The target is a subtilisin inhibitor domain-containing protein from Streptomyces.

Target sequence: MPYSRFRVILLFFFMVTLSVNPKQVWAESSSLYPPSDLVFTLALGEGADLNVPVMRAATLTCLPKITGSHPFAENACRLLEKAEGSFVDLIGEKRDCTKEYIPVTVTADGVWQGRRVKYEESFGNRCVLLRERGLVFDF

Starting binder sequence: GEFDSPEDRERFMRIVRQLKDPRLRRLLIQLFQRAEDDPDMRAAAIALLRAAPAFDSEDEAWRRFLAYRQQ

Here is the predicted structure of the unmutated complex.
Amino acid sequence: MPYSRFRVILLFFFMVTLSVNPKQVWAESSSLYPPSDLVFTLALGEGADLNVPVMRAATLTCLPKITGSHPFAENACRLLEKAEGSFVDLIGEKRDCTKEYIPVTVTADGVWQGRRVKYEESFGNRCVLLRERGLVFDF
Amino acid sequence: GEFDSPEDRERFMRIVRQLKDPRLRRLLIQLFQRAEDDPDMRAAAIALLRAAPAFDSEDEAWRRFLAYRQQ
């Protein structure tokens, strides 16, 4: 087989898939390497309005390779795998937290094993955040 | 650098303003405002922009993101 025919077919096939639906592009990524790529933010304040400024942010890639700016990337990936990508099912830490009200809001956005992630939760203070969700949000 | 030039920053803001999701748009703007002085905010802004099509972004936002990435 001539290489030029094979290369033309691959380029045409690739261009067709890119011109269709963005969700189709994600399906192709899931079939080859189901990516786990997340962006985390921390803001001081409450709520989905996000009128409060973002104070900290981190990136986390768990597949195909563990990387990102998250200071505990390897452990964060392991905890997320144990929770099957469910942030509400993360196992936190035992902590004695005060009732001091210094609210924090955390977000996670991206994909987990090719499936969309859109997570946001507020806590009464950072101690409670870490008690309930653990080191995934310790950045 | 992905956001080192004023032209790249202007192109980024045009893409962000066209996103339908107001939460994603606001997060990107806030991260970008901090990106010059905070490398974690810069990395997060870039990563979130690359993931934007996964959040119901329109075909136009996706095409512009791909064009931005290739420069």

All structures and outcomes described here were computed, and remain predictions unverified by measurement.

## Trial 1: position 44

The mutation p.Ala44Ile replaced a helix 3 alanine that grazed the target's Val39, Ala57 and Thr59. Predicted affinity was severely compromised, and the starting design remained the baseline. No reliable pose emerged, suggesting too little room for a branched side chain against these strands.

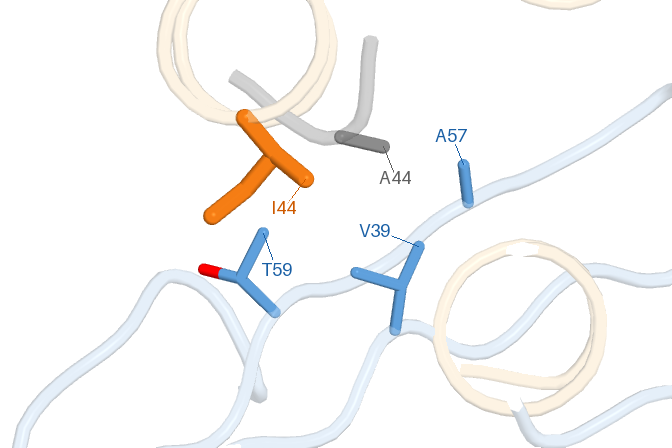
p.Ala44Ile overlaid on the baseline pose by target Val39, Ala57 and Thr59, with the old side chain gray, the new one orange and target residues blue. The close-ups each come from a single predicted structure, whose polar contacts are dashed; the text goes by what most predictions agree on, which may be fewer bonds.

## Trial 2: helices 2 to 4

In p.Phe32Val+p.Arg34Glu+p.Ala54Arg+p.Asp59Arg, binder Arg34 had hydrogen-bonded to the backbone of target Val54, binder Ala54 had brushed target Arg116, and the others lacked stable contacts. Modelled binding came out far worse than the baseline, with no dependable pose. Glutamate cannot donate that hydrogen bond, and the new arginine may have repelled target Arg116, but neither effect was isolated.

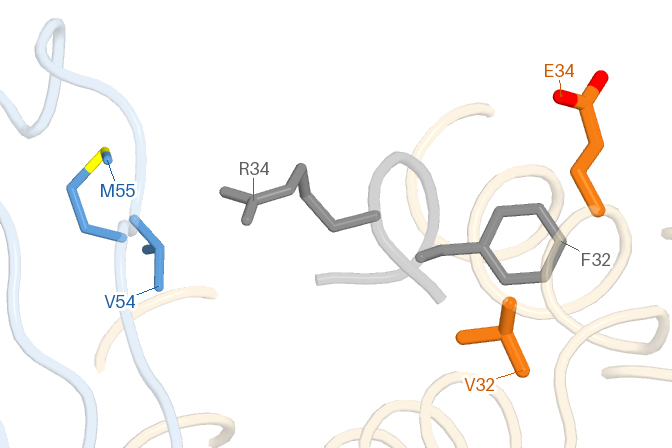
p.Arg34Glu and p.Phe32Val overlaid on the baseline pose, with target Val54 and Met55.

## Trial 3: a loop and helix 3

Before p.Asp21Ser+p.Ala44Val+p.Ala54Val+p.Phe55Leu, binder Asp21 formed a salt bridge with target Lys118, binder Phe55 rested on target Gly110 and Arg116, and both alanines made glancing contacts. Carrying these mutations, the design was predicted to be a much weaker binder. Its placement was unresolved. Valine may have crowded position 44 as isoleucine seemed to, though the other mutations could have contributed.

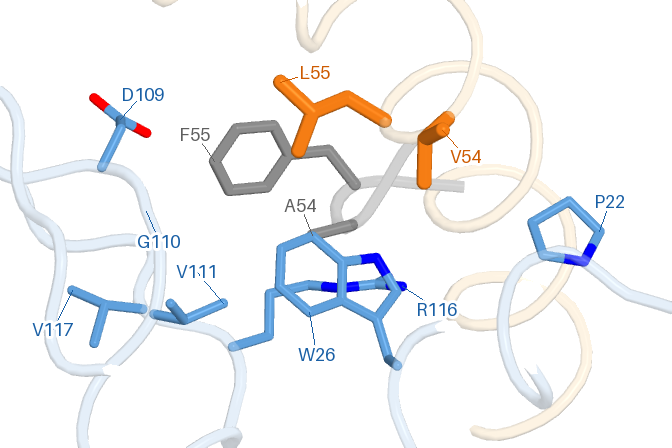
p.Phe55Leu and p.Ala54Val overlaid on the baseline pose, with target residues including Gly110, Val111 and Arg116.

## Trial 4: positions 4, 23, 34 and 54

In p.Asp4Ser+p.Arg23Tyr+p.Arg34Gly+p.Ala54Gly, the best-connected residue replaced was Arg23. It lay against the target's Leu50 and like-charged Lys118, formed salt bridges with Asp109 and Glu120, and hydrogen-bonded to the Tyr119 backbone. Binder Arg34 and Ala54 touched the target as before, while Asp4 was free.

The variant was expected to bind about as well as the baseline, which was kept. In a shifted pose, Tyr23 hydrogen-bonded to target Asp109 and packed against it and Lys118. The serine and glycines made no lasting contact, so gains and losses may have cancelled.

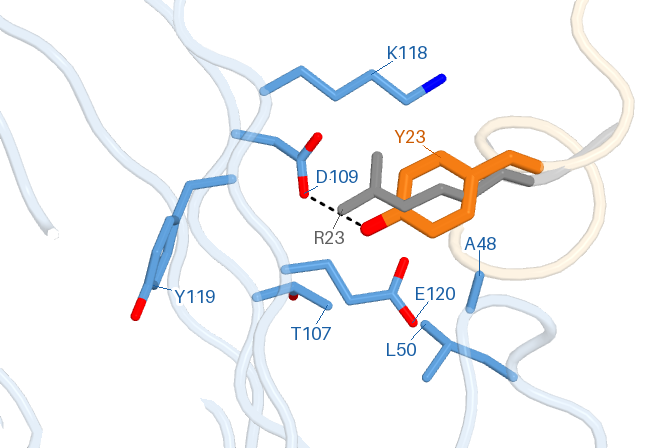
p.Arg23Tyr among target residues including Asp109, Lys118 and Glu120.

## Trial 5: position 23

Next came p.Arg23Tyr alone, replacing the helix 2 arginine that bridged target Asp109 and Glu120. Predicted binding rose, and this became the baseline.

Tyr23 lay against target Asp49, Leu50, Asp109 and Lys118, hydrogen-bonding to Asp109. As the pose moved, binder Leu27 reached target Asp109 and binder Ala47 reached target Thr59, while the Asp21 salt bridge broke. Tyrosine probably helped by combining ring packing with a hydrogen bond, without a positive charge beside Lys118. Its companions in trial 4 had apparently masked that benefit.

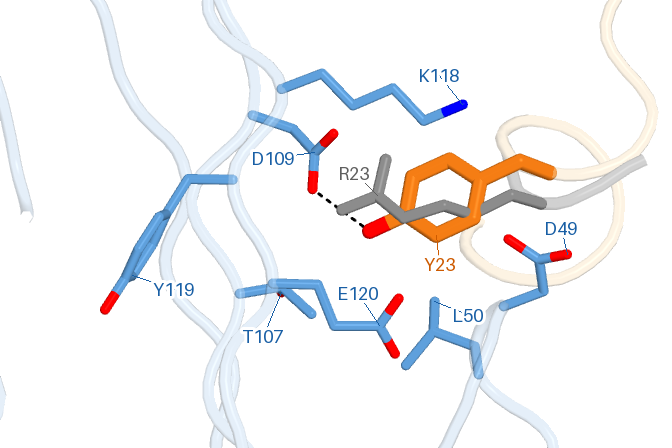
p.Arg23Tyr with target residues including Asp49, Leu50, Asp109 and Lys118.

## Trial 6: helices 2 and 3

For p.Leu31Glu+p.Asp40Asn+p.Leu48Phe+p.Ala51Ser, the firmest existing contact was binder Leu48 against target Asp109. Leu31 skimmed target Thr41, Val54 and Ala57; Asp40 skimmed Ala57 and Ser69; and Ala51 skimmed Gly110 and Val111. Computed affinity was badly compromised, and no credible pose remained. A charge near hydrophobic Val54 or extra bulk at binder position 48 could have been responsible.

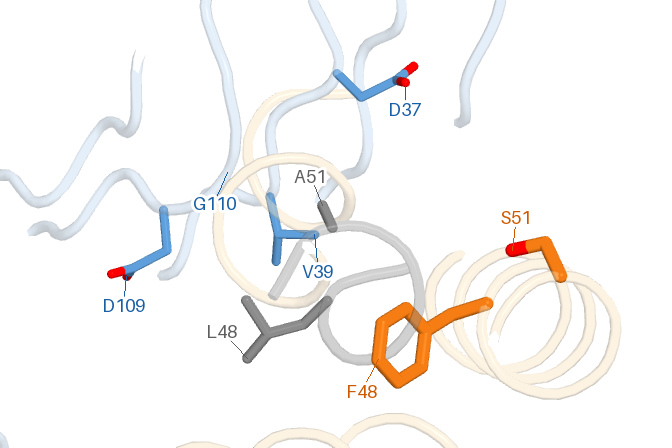
p.Leu48Phe and p.Ala51Ser overlaid on the baseline pose, with target Asp37, Val39, Asp109 and Gly110.

## Trial 7: positions 24, 44, 48 and 53

In p.Leu24Ile+p.Ala44Leu+p.Leu48Ile+p.Pro53Asp, binder Leu24 had grazed target Arg116, Ala44 had skirted the target's strands, Leu48 had rested on target Asp109, and Pro53 had no steady partner. Against the baseline, the prediction was far worse. The complex could not be placed reliably, consistent with crowding at position 44 without singling it out.

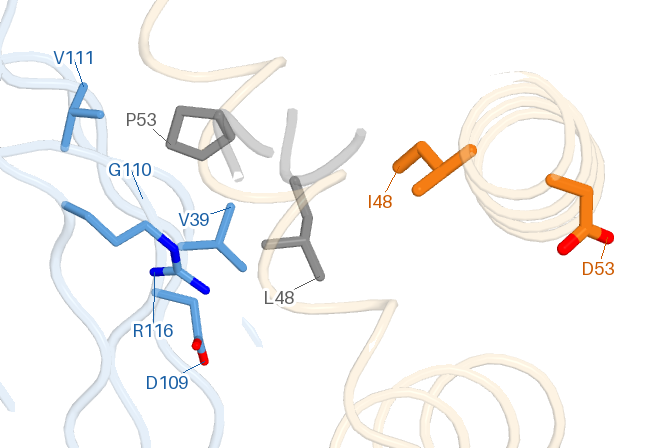
p.Pro53Asp and p.Leu48Ile overlaid on the baseline pose, with target residues including Val39, Asp109 and Arg116.

## Trial 8: in and near helix 3

The set p.Asp38Val+p.Ala44Pro+p.Ala47Ser+p.Ala51Gly replaced a non-contacting loop aspartate, the lightly touching Ala44 and Ala51, and Ala47, which sat against target Thr59. With these, the design was probably a far weaker binder, and the model found no convincing pose. Proline and glycine both tend to destabilize helices, so helix 3 itself may have suffered.

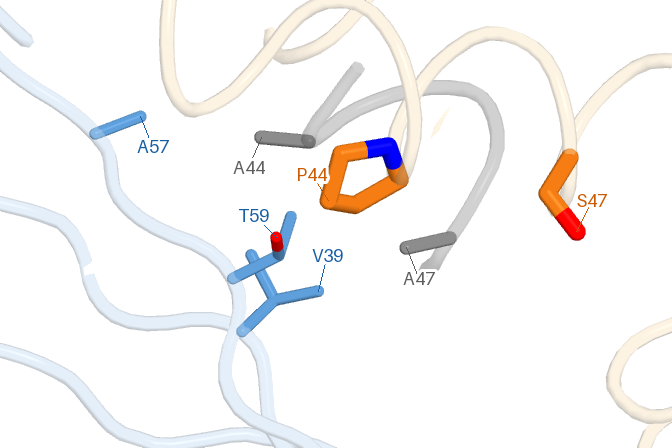
p.Ala44Pro and p.Ala47Ser overlaid on the baseline pose, with target Val39, Ala57 and Thr59.

## Trial 9: positions 27, 41, 51 and 54

Before p.Leu27Lys+p.Met41Ile+p.Ala51Ile+p.Ala54Tyr, binder Leu27 packed against target Leu50 and Asp109, and Met41 against target Val54, Met55 and Arg56. Ala51 just reached target Gly110 and Val111, and Ala54 had no stable contact. The variant was expected to bind more tightly and became the baseline.

Lys27 hydrogen-bonded to target Thr41 and Thr107, Ile41 covered target Val54 and Ala57, and Ile51 settled on target Gly110. Tyr54 remained unengaged. The pose shifted, bringing binder Asp21 into a salt bridge with target Arg116 and Leu24 against the same arginine, while contacts with target Asp49 lapsed. Pairing lysine with the threonine hydroxyls and filling space over a glycine were plausible gains, but no mutation could be credited individually.

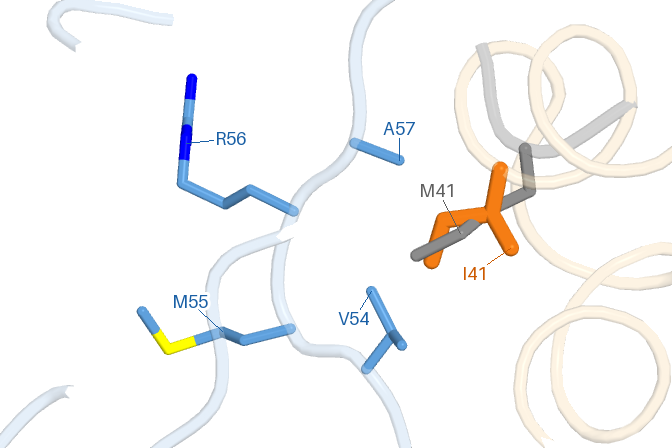
p.Met41Ile with target Val54, Met55, Arg56 and Ala57.

## Trial 10: positions 30, 33, 55 and 61

In p.Gln30Ala+p.Gln33Asp+p.Phe55Trp+p.Ala61Ile, binder Gln30 had packed against target Leu50 and Val54 and hydrogen-bonded to the Val52 backbone. Phe55 had covered target Gly110, Val111 and Arg116, Gln33 had brushed target Asn51 to Pro53, and Ala61 was free. Binding dropped, according to the model.

Ala30 and Asp33 lost touch with the target. Trp55 exchanged target Val111 for Asp109, Ile61 grazed target Arg116, and binder Leu24 left that arginine. Losing the glutamine's hold on the target loop was one likely cost.

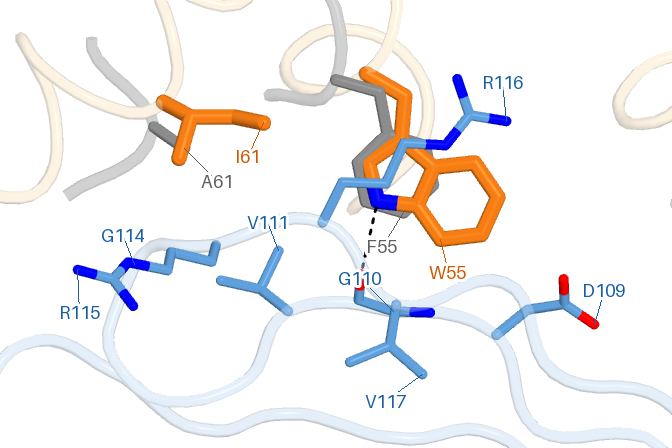
p.Phe55Trp and p.Ala61Ile with target residues including Asp109, Gly110, Val111 and Arg116.

## Trial 11: positions 30, 55, 58 and 65

The set p.Gln30Glu+p.Phe55Tyr+p.Glu58His+p.Phe65Trp altered the same Gln30 and Phe55 contacts, along with the unengaged Glu58 and Phe65, which lay on target Pro35. Predicted affinity was compromised. In the shifted pose, Tyr55 only skimmed target Val111 and Arg116, and the other new residues held no contact. Glutamate lacks glutamine's hydrogen-bond donor, and both altered rings may have fitted less snugly.

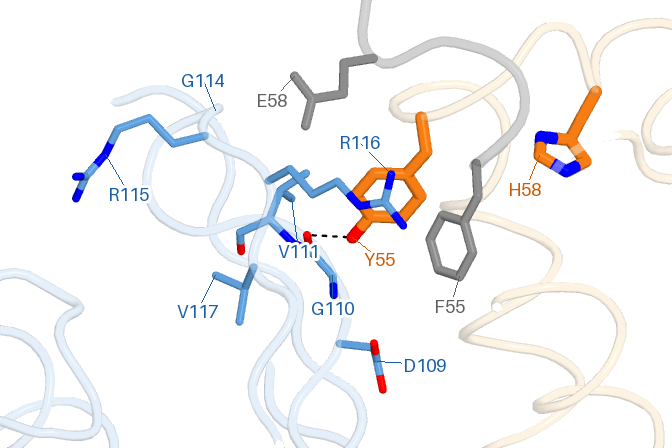
p.Phe55Tyr and p.Glu58His with target residues including Gly110, Val111 and Arg116.

## Trial 12: position 21

The mutation p.Asp21Pro replaced the loop aspartate paired with target Arg116. Modelled binding was worse than the baseline's. Pro21 found no partner, and the pose shifted, separating binder Leu24 from target Arg116 while Gln33 met target Pro53. The lost salt bridge was the simplest explanation, although proline may also have reshaped the loop.

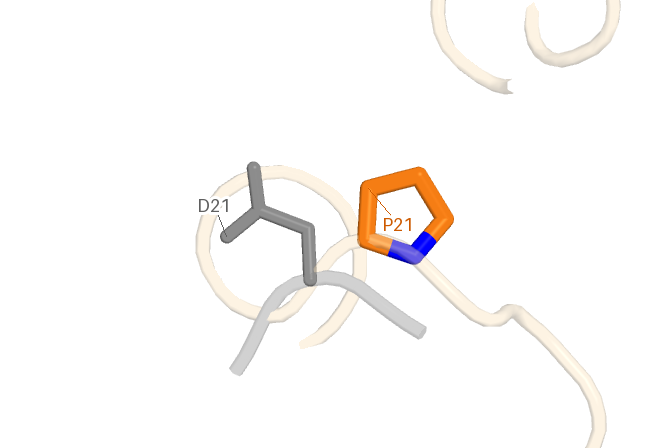
p.Asp21Pro with the baseline binder overlaid on the new pose, and no target residue near enough to draw.

## Trial 13: position 58

The mutation p.Glu58Leu changed a helix 4 residue without stable target contacts. Carrying it, the design was probably no different a binder, and the baseline stood. The pose moved, but Leu58 also stayed unengaged, so this position appeared to contribute little.

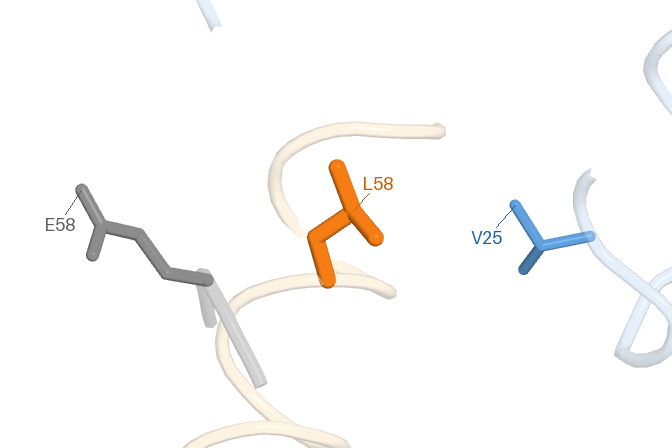
p.Glu58Leu with target Val25, the baseline binder overlaid on the new pose.

## Trial 14: positions 26, 30, 55 and 66

In p.Arg26Phe+p.Gln30Leu+p.Phe55Glu+p.Leu66Ser, binder Arg26 had leaned on target Leu50, Gln30 had held the same loop, Phe55 had covered target Gly110, Val111 and Arg116, and Leu66 was free. The variant was expected to bind far less tightly.

After a pose shift, Phe26 lay on target Leu50 and Asn51, Leu30 only grazed that loop, and Ser66 stayed free. Glu55 and Lys27 formed salt bridges with target Arg116 and Asp109, respectively. These apparently could not make up for the lost ring packing and backbone hydrogen bond.

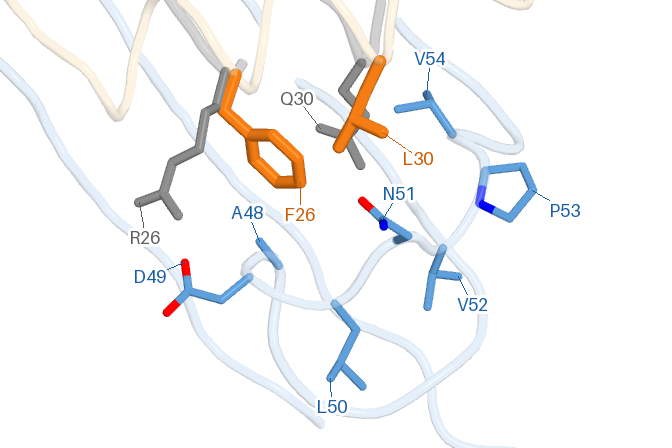
p.Gln30Leu and p.Arg26Phe along target residues Ala48 to Val54.

## Trial 15: position 33

The mutation p.Gln33Glu replaced a residue that brushed target Asn51, Val52 and Pro53. Binding held steady in the model, and the baseline was retained. Glu33 made no lasting contact, suggesting that those light touches were dispensable.

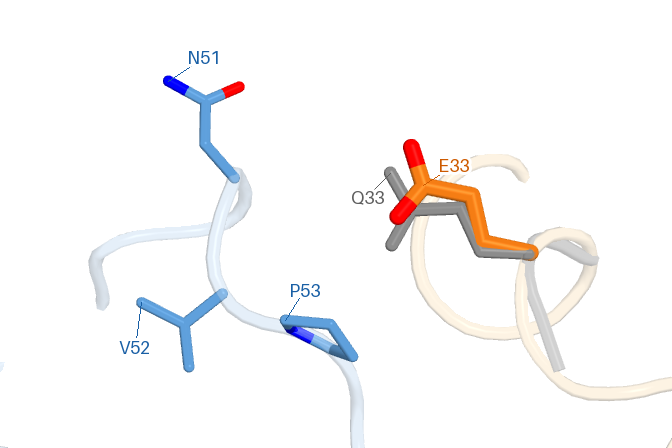
p.Gln33Glu beside target Asn51, Val52 and Pro53.

## Trial 16: positions 24, 30, 58 and 61

Before p.Leu24Thr+p.Gln30Leu+p.Glu58Asp+p.Ala61Val, binder Leu24 rested on target Arg116, Gln30 held target Leu50, Val52 and Val54, and the other two were unengaged. Predicted affinity was essentially unaltered, so the baseline stayed.

Leu30 again made only glancing contacts, but Thr24 hydrogen-bonded to target Arg116, and the shifted pose paired Lys27 with target Asp109. These bonds may have compensated. The result also suggested that p.Gln30Leu alone did not explain trial 14.

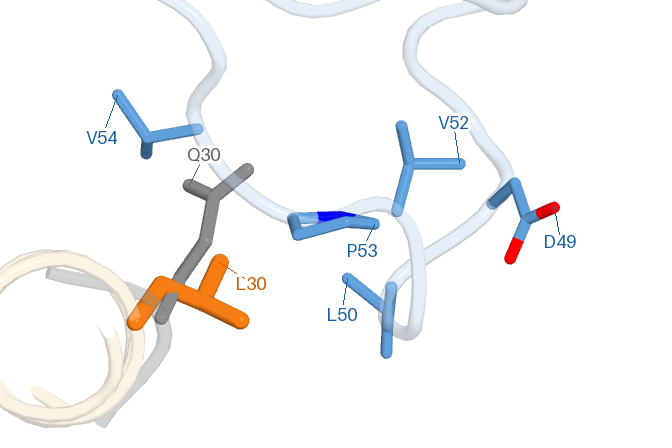
p.Gln30Leu with target Asp49, Leu50, Val52, Pro53 and Val54.

## What the predictions favor

The best design came from trial 9 and carried p.Arg23Tyr+p.Leu27Lys+p.Met41Ile+p.Ala51Ile+p.Ala54Tyr. It was predicted to bind far better than the start, with a confidently modelled interface.

Final binder sequence: GEFDSPEDRERFMRIVRQLKDPYLRRKLIQLFQRAEDDPDIRAAAIALLRIAPYFDSEDEAWRRFLAYRQQ

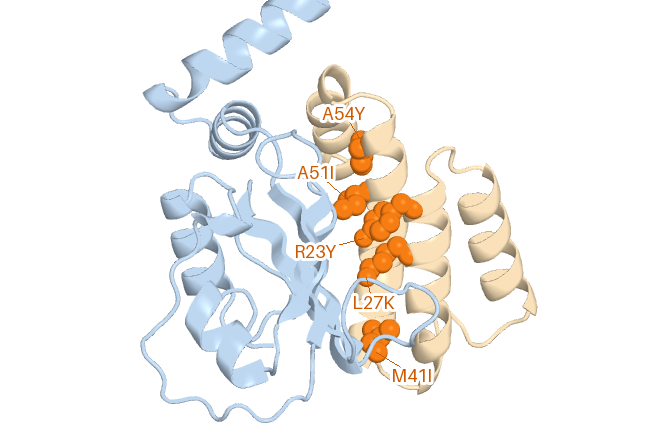
The final complex, with the target pale blue, the binder pale orange and side chains differing from the start as orange spheres.

Single mutations gave the clearest guidance. The predictions favored tyrosine at binder position 23, against target Leu50, Asp109 and Lys118; aspartate at 21, opposite target Arg116; and a small alanine at 44, facing the target's strands. Binder positions 33 and 58 tolerated single substitutions.

Combined mutations supported, less directly, lysine at binder position 27 for target Thr41 and Thr107, and isoleucines at 41 and 51 for target Val54 and Gly110, respectively. They also favored phenylalanine at 55 over target Gly110, Val111 and Arg116. Binder Gln30 and Arg34 supplied hydrogen bonds to the target's loop backbone, though each was replaced in a variant with unchanged predicted binding. At the edge, binder Phe65 met target Pro35 and binder Arg69 paired with target Asp37.

The predictions argued against bulk at binder position 44, proline at 21 and, more tentatively, helix-breaking residues in helix 3 or any replacement of Phe55.